Designing a small protein binder for the Caudoviricetes head-to-tail stopper

Target, the head-to-tail stopper: MTPKPLRVFVYWNLHRKMWSVKALEGPDKGRVVLRTNGPVVLRRVTAKVSEAGRQRVLREGKKNVHAGIVGEYMGGSAAALTPDARLVTYRPYLQGHFTYTDDGSKYEGSDLAILDNKRVYVA

Starting binder: MKPTVREVLRAMEANRRQFVRMLERNKKNGGDKAELRFLIYAFYVETYVLLELLKKAVRREAASGGSSSSQ

Here is the predicted structure of the unmutated complex.
Amino acid sequence: MTPKPLRVFVYWNLHRKMWSVKALEGPDKGRVVLRTNGPVVLRRVTAKVSEAGRQRVLREGKKNVHAGIVGEYMGGSAAALTPDARLVTYRPYLQGHFTYTDDGSKYEGSDLAILDNKRVYVA
Amino acid sequence: MKPTVREVLRAMEANRRQFVRMLERNKKNGGDKAELRFLIYAFYVETYVLLELLKKAVRREAASGGSSSSQ
């Protein structure tokens, strides 16, 4: 039987200054199962932004988690950056989606993401 | 991208070292059980994937370098 990688939601925790990895399935679904500065390697990756959550941040100034990266957790075994990886970022005061830092275009998802320190690299 | 046998073996060793390191950190940080279950399962999945990559790399190198494996 082929084991299935767990899907996770990964977000930057401003108070802890590290990534929180939340299980989206399995026995600990809904719980933070790992806190780390990286590297976190994900496959079949989707960027997620809650627009309602973003609007609360803009309107009320609250620092609520409303955005992050979803994918299949692959640990650190492929943690070496790929030669063609591009950096992405999310700046909620500028727009409601992740963008590639090199050209400002919208990032919605990718085959691979590597989250290391406060940076998100995708390929 | 098609890793070589040597590259996959290096990744397998890195996977083992990372797992040991994360287990030690889990112990120092109070041994949270949800984290421990996640770490163990993730190691199992990573090892399975790396073994599949190794099998493929071995077949590729045997096919390209073997004198009698051409069919």

All structures and binding outcomes here are computer predictions, and none has been measured.

Trial 1. After mutating the binder's V to Y at position 45, it is predicted to bind as before. V45, on the second helix, lies against the target's P3 and P5. Tyrosine keeps both contacts and also reaches K4 between them. Prolines offer a nonpolar surface that suits either side chain, and valine apparently covers enough of it already. The starting design remains the incumbent.

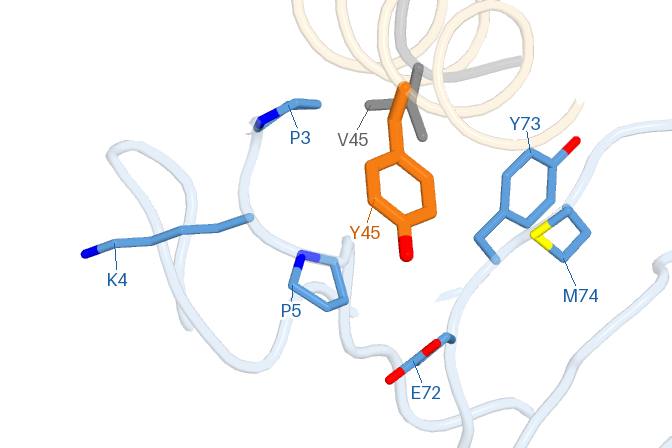
V to Y at binder position 45 near the target's P3, K4 and P5, with the old side chain gray, the new one orange and target residues blue. Each close-up shows one of several predicted models, with close polar atoms joined by dashes; some don't hold up in repeat predictions, and the text doesn't count them.

Trial 2. Our calculations indicate that A to N at position 34 disfavors complex formation. This second-helix alanine rests against the target's D28, whereas asparagine only grazes D28 and R31. The larger, polar side chain seems to give up a close fit without finding a hydrogen bond in return, so A34 stays.

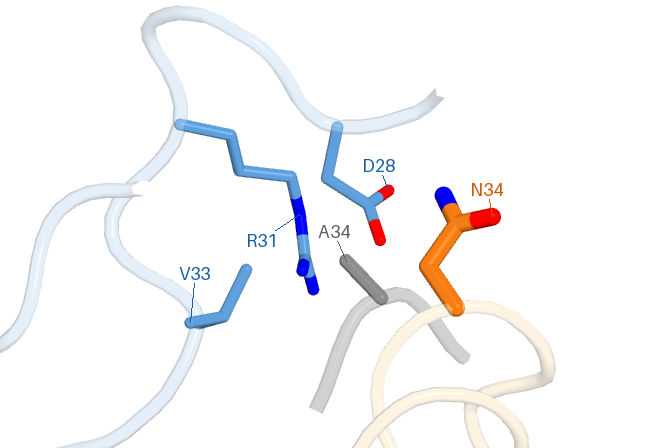
A to N at binder position 34, with the target's D28, R31 and V33.

Trial 3. It would seem that Y to L at position 41 leaves predicted affinity where it was. Y41, on the second helix, hydrogen bonds to the backbone of the target's K4 and leans on K4 and L6. Leucine has no polar group and keeps only the L6 contact. Elsewhere, the binder's P3 meets the target's L81. Losing the hydrogen bond appears tolerable, but with no net gain the incumbent keeps Y41.

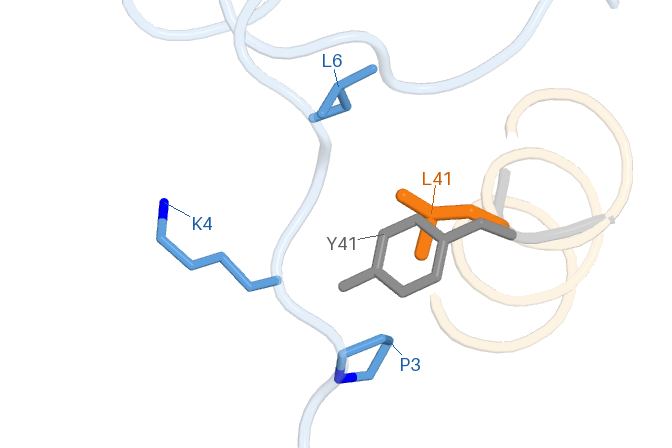
Y to L at binder position 41, with the target's P3, K4 and L6.

Trial 4. After mutating E to Y at position 35, the binder is expected to bind more loosely. The second-helix glutamate sits against the target's V33, presumably through the nonpolar part of its side chain. With tyrosine, the model cannot place the binder reliably, so there are no trustworthy new contacts to compare. The ring may be too bulky, but that is a guess. E35 is retained.

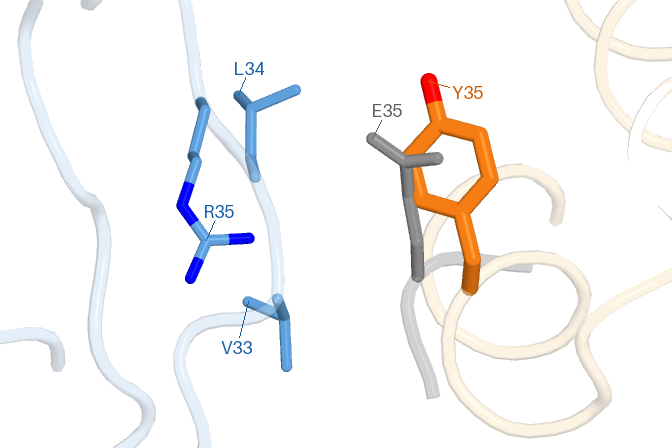
E to Y at binder position 35, with the target's V33, L34 and R35.

Trial 5. Our calculations indicate that A to G at position 42 favors complex formation. The alanine, in the second helix, presses against the target's Y73, which glycine hardly reaches. Meanwhile the binder's F38 gains contact with the target's V21, and the binder's A11 with the target's L81. Glycine usually costs helix stability, but removing the methyl group may let the helix settle closer and seat F38 more deeply. The G42 design becomes the incumbent.

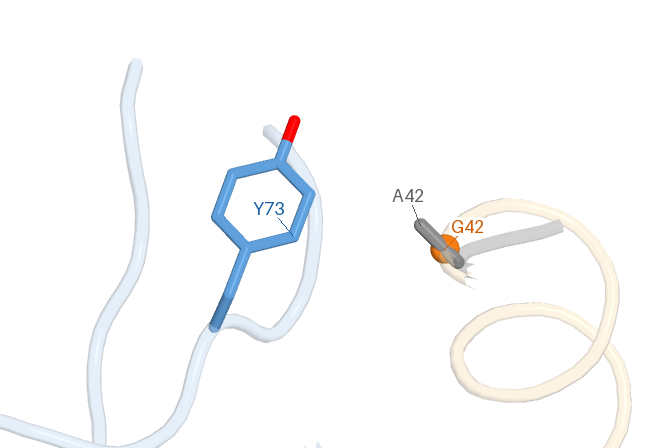
A to G at binder position 42, with the target's Y73.

Trial 6. It would seem that G to T at position 42 lowers predicted affinity. Threonine restores contact with the target's Y73, and the binder's F38 loses the target's V21. Both alanine and threonine therefore touch Y73 yet fare worse than glycine, which suggests that a side chain here acts as a spacer between the proteins. G42 stays.

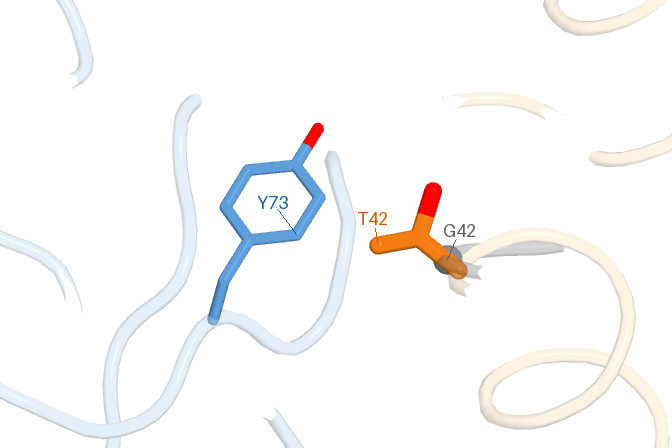
G to T at binder position 42, with the target's Y73.

Trial 7. After mutating A to V at position 11, modelled binding is about as tight as before. A11, on the first helix, touches the target's L81, and valine adds S77. Both side chains suit a leucine neighbor, while a nonpolar group probably gains little from a serine. The incumbent is unchanged.

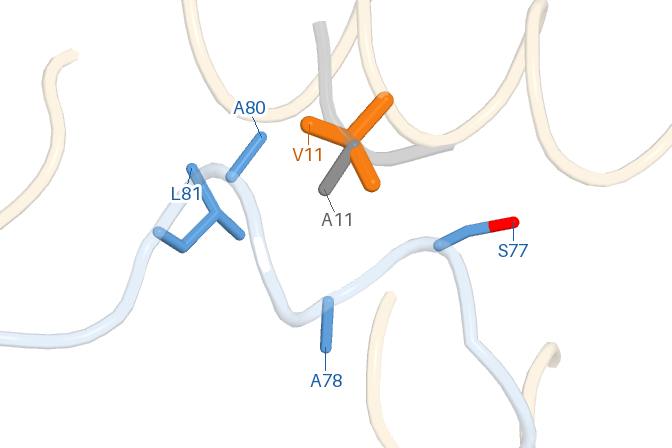
A to V at binder position 11, with the target's S77, A78, A80 and L81.

Trial 8. Our calculations indicate that Y to H at position 41 is neutral toward complex formation. Histidine preserves the hydrogen bond to the target's K4 backbone, but its smaller ring gives up the packing against K4 and L6. Leucine made roughly the opposite trade in trial 3, so neither interaction looks indispensable by itself. Y41 remains.

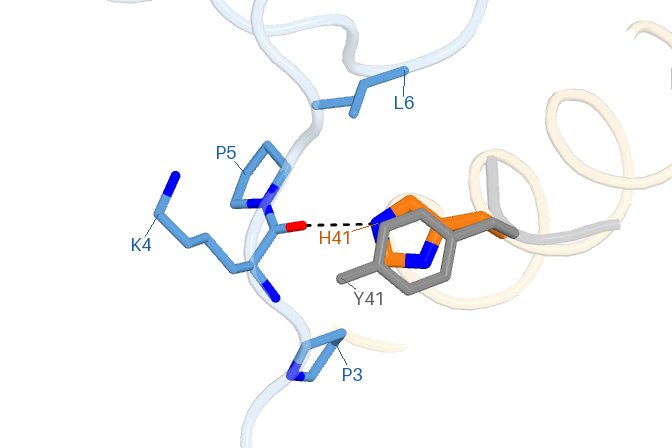
Y to H at binder position 41, with the target's P3, K4, P5 and L6.

Trial 9. It would seem that V to Y at position 49 raises predicted affinity. The valine, farther along the second helix, reaches only the target's M74. Tyrosine keeps that contact, extends to P5 and R43, and hydrogen bonds to R43 and the P3 backbone. A long ring with a polar tip plausibly suits this mix of nonpolar surface and hydrogen-bonding partners. The same swap at position 45 added no such bonds. Y49 joins G42 in the incumbent.

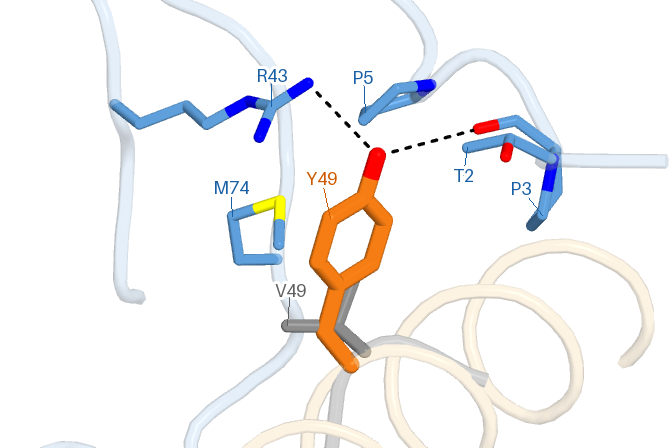
V to Y at binder position 49, with the target's T2, P3, P5, R43 and M74.

Trial 10. After mutating Y to H at position 41, now with Y49 present, the binder is predicted to bind as before. Histidine again holds the target's K4 backbone while losing the packing against K4 and L6. The binder's E46 also picks up a hydrogen bond to the target's A78 backbone. Position 41 appears just as tolerant in this background, and tyrosine stays.

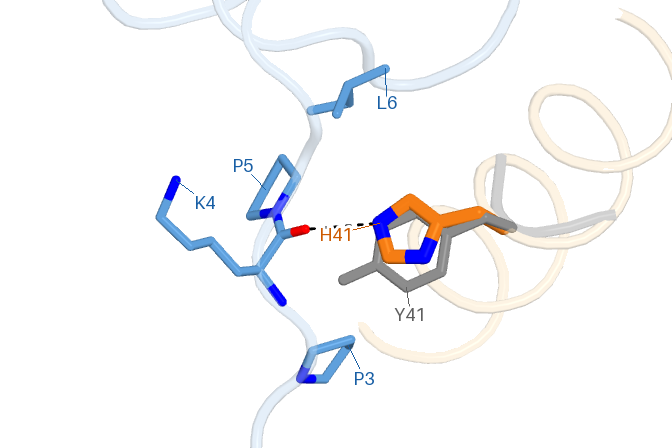
Y to H at binder position 41 in the Y49 design, with the target's P3, K4, P5 and L6.

Trial 11. Our calculations indicate that R to E at position 21 is neutral toward complex formation. Neither residue at this first-helix position makes lasting contact with the target, which probably explains why reversing the charge matters so little. Nearby, the binder's Q18 gains packing and a backbone hydrogen bond with the target's S77, while the binder's N15 loses its backbone hydrogen bond to that serine. The incumbent keeps R21.

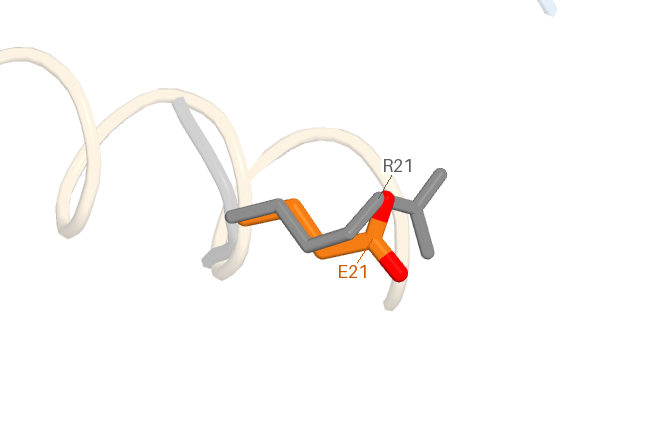
R to E at binder position 21, with no target residue close enough to draw.

Trial 12. It would seem that Q to M at position 18 leaves computed affinity unchanged. The first-helix glutamine only skims the target's G76 and S77. Methionine, flexible and nonpolar, settles against P39 and G76, and the binder's E46 again bonds to the target's A78 backbone. These contacts may be too peripheral to matter, and the mutation is not kept.

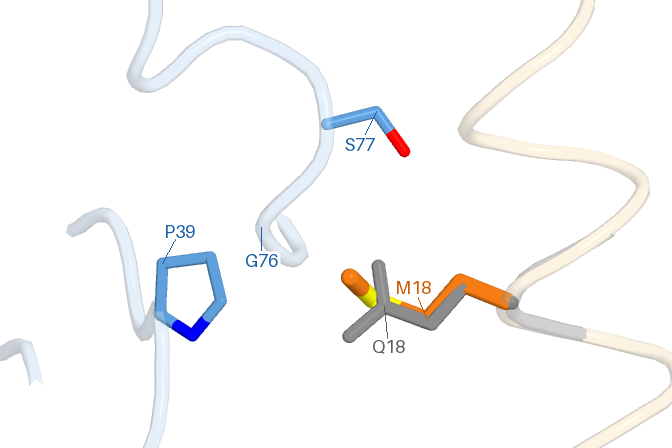
Q to M at binder position 18, with the target's P39, G76 and S77.

Trial 13. After mutating R to P at position 37, the binder is expected to bind far more loosely. R37 forms a salt bridge with the target's D28, despite lying near the positive R31. Proline makes no persistent target contact. It also lacks the backbone NH that a helix needs, so it may distort the second helix, which carries most of the interface. New contacts from the binder's Q18, E35 and E46 to the target's G76, L34 and A78, respectively, do not compensate. This trial cannot separate the lost charge from backbone strain. R37 stays.

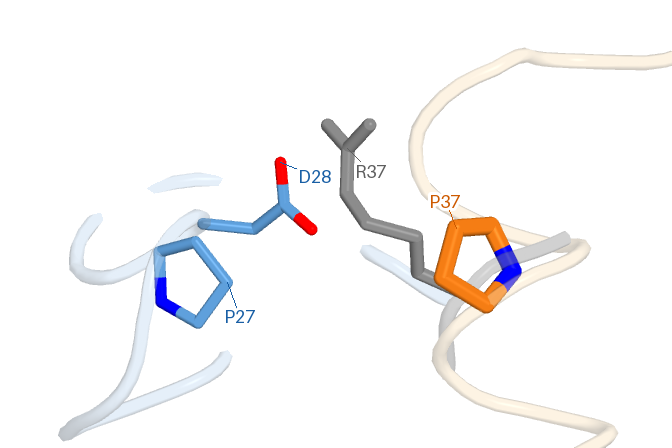
R to P at binder position 37, with the target's P27 and D28.

Trial 14. Our calculations indicate that N to A at position 15 favors complex formation. The first-helix asparagine has a backbone hydrogen bond with the target's S77, while alanine only brushes that serine. The binder's E46 also loses its packing against S77. These losses do not explain the improvement. Alanine's stronger preference for helices, or having one less polar group to strip of water, might contribute. A15 enters the incumbent.

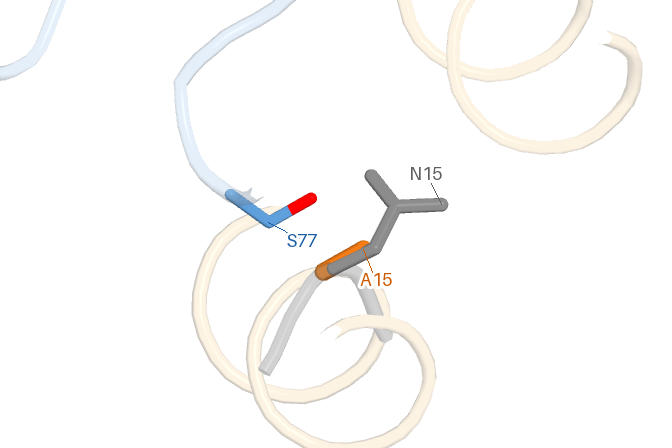
N to A at binder position 15, with the target's S77.

Trial 15. It would seem that E to R at position 7 leaves predicted affinity where it was. The glutamate, early in the first helix, makes only glancing contact with the target's L81. Arginine lies along L81 and hydrogen bonds to the A80 backbone. The cost of ordering a long, flexible side chain may cancel that benefit, and E7 is retained.

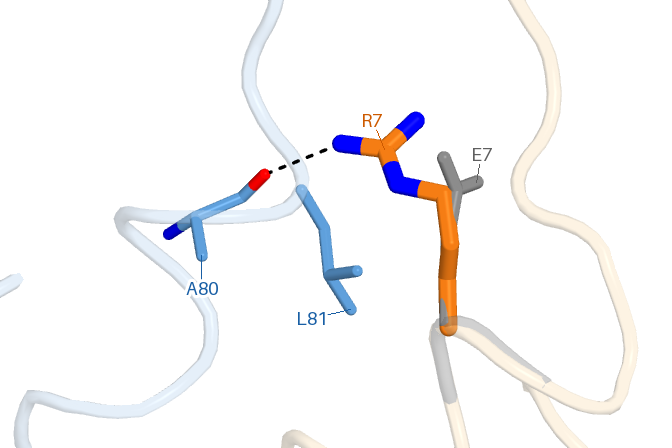
E to R at binder position 7, with the target's A80 and L81.

Trial 16. After mutating Y to A at position 44, the binder is modelled to bind as before. This second-helix tyrosine covers the target's P3, which alanine scarcely reaches. The binder's Y41 gains contact with that proline, possibly filling in. The binder's Y49 also meets the target's A78, and the binder's A15 forms a backbone hydrogen bond with the target's S77. The ring looks dispensable, but removing it brings no gain, so Y44 stays.

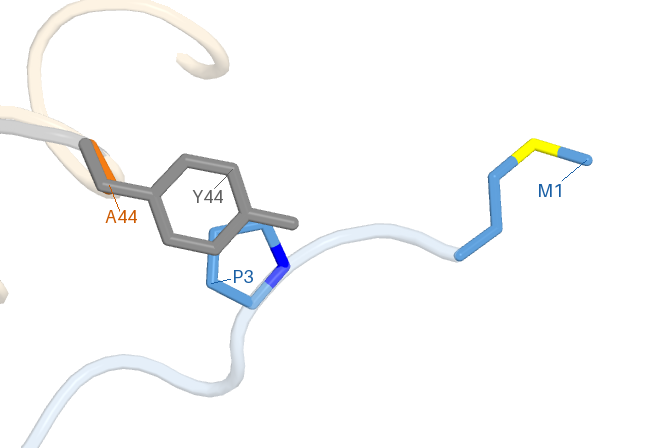
Y to A at binder position 44, with the target's M1 and P3.

The best design overall carries A to G at position 42, V to Y at position 49 and N to A at position 15. It has a confidently modelled interface and is predicted to bind far better than the starting design.

Final binder: MKPTVREVLRAMEAARRQFVRMLERNKKNGGDKAELRFLIYGFYVETYYLLELLKKAVRREAASGGSSSSQ

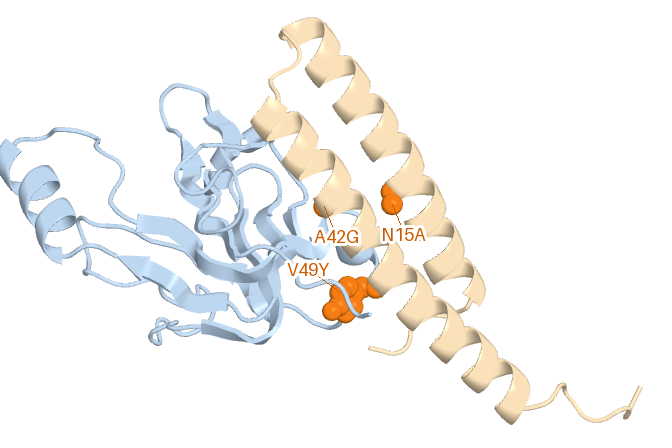
The whole final complex, with the target pale blue, the binder pale orange and side chains that differ from the start as orange spheres.

For this target, the predictions favor an interface carried by the binder's second helix. Its F38 sits among the target's L6, V8, V21, V33, L34 and Y73, a natural site for a large hydrophobic side chain. The binder's E46 hydrogen bonds to the target's G76 and S77, and its Y48 to the target's T2. These three binder positions were never mutated, so their importance is inferred from contacts alone.

The better-supported preferences are glycine at binder position 42, opposite the target's Y73, tyrosine at 49, reaching the target's R43 and M74, and alanine at 15. The predictions also favor keeping the small A34 and positive R37 beside the target's D28, and E35 against its V33. Binder positions 7, 11, 18, 21, 41, 44 and 45 tolerate the substitutions tried, and extra contacts there bring no predicted gain. The models argue against added bulk at 42, asparagine at 34, tyrosine at 35 (where the pose is uncertain) and, most strongly, proline at 37.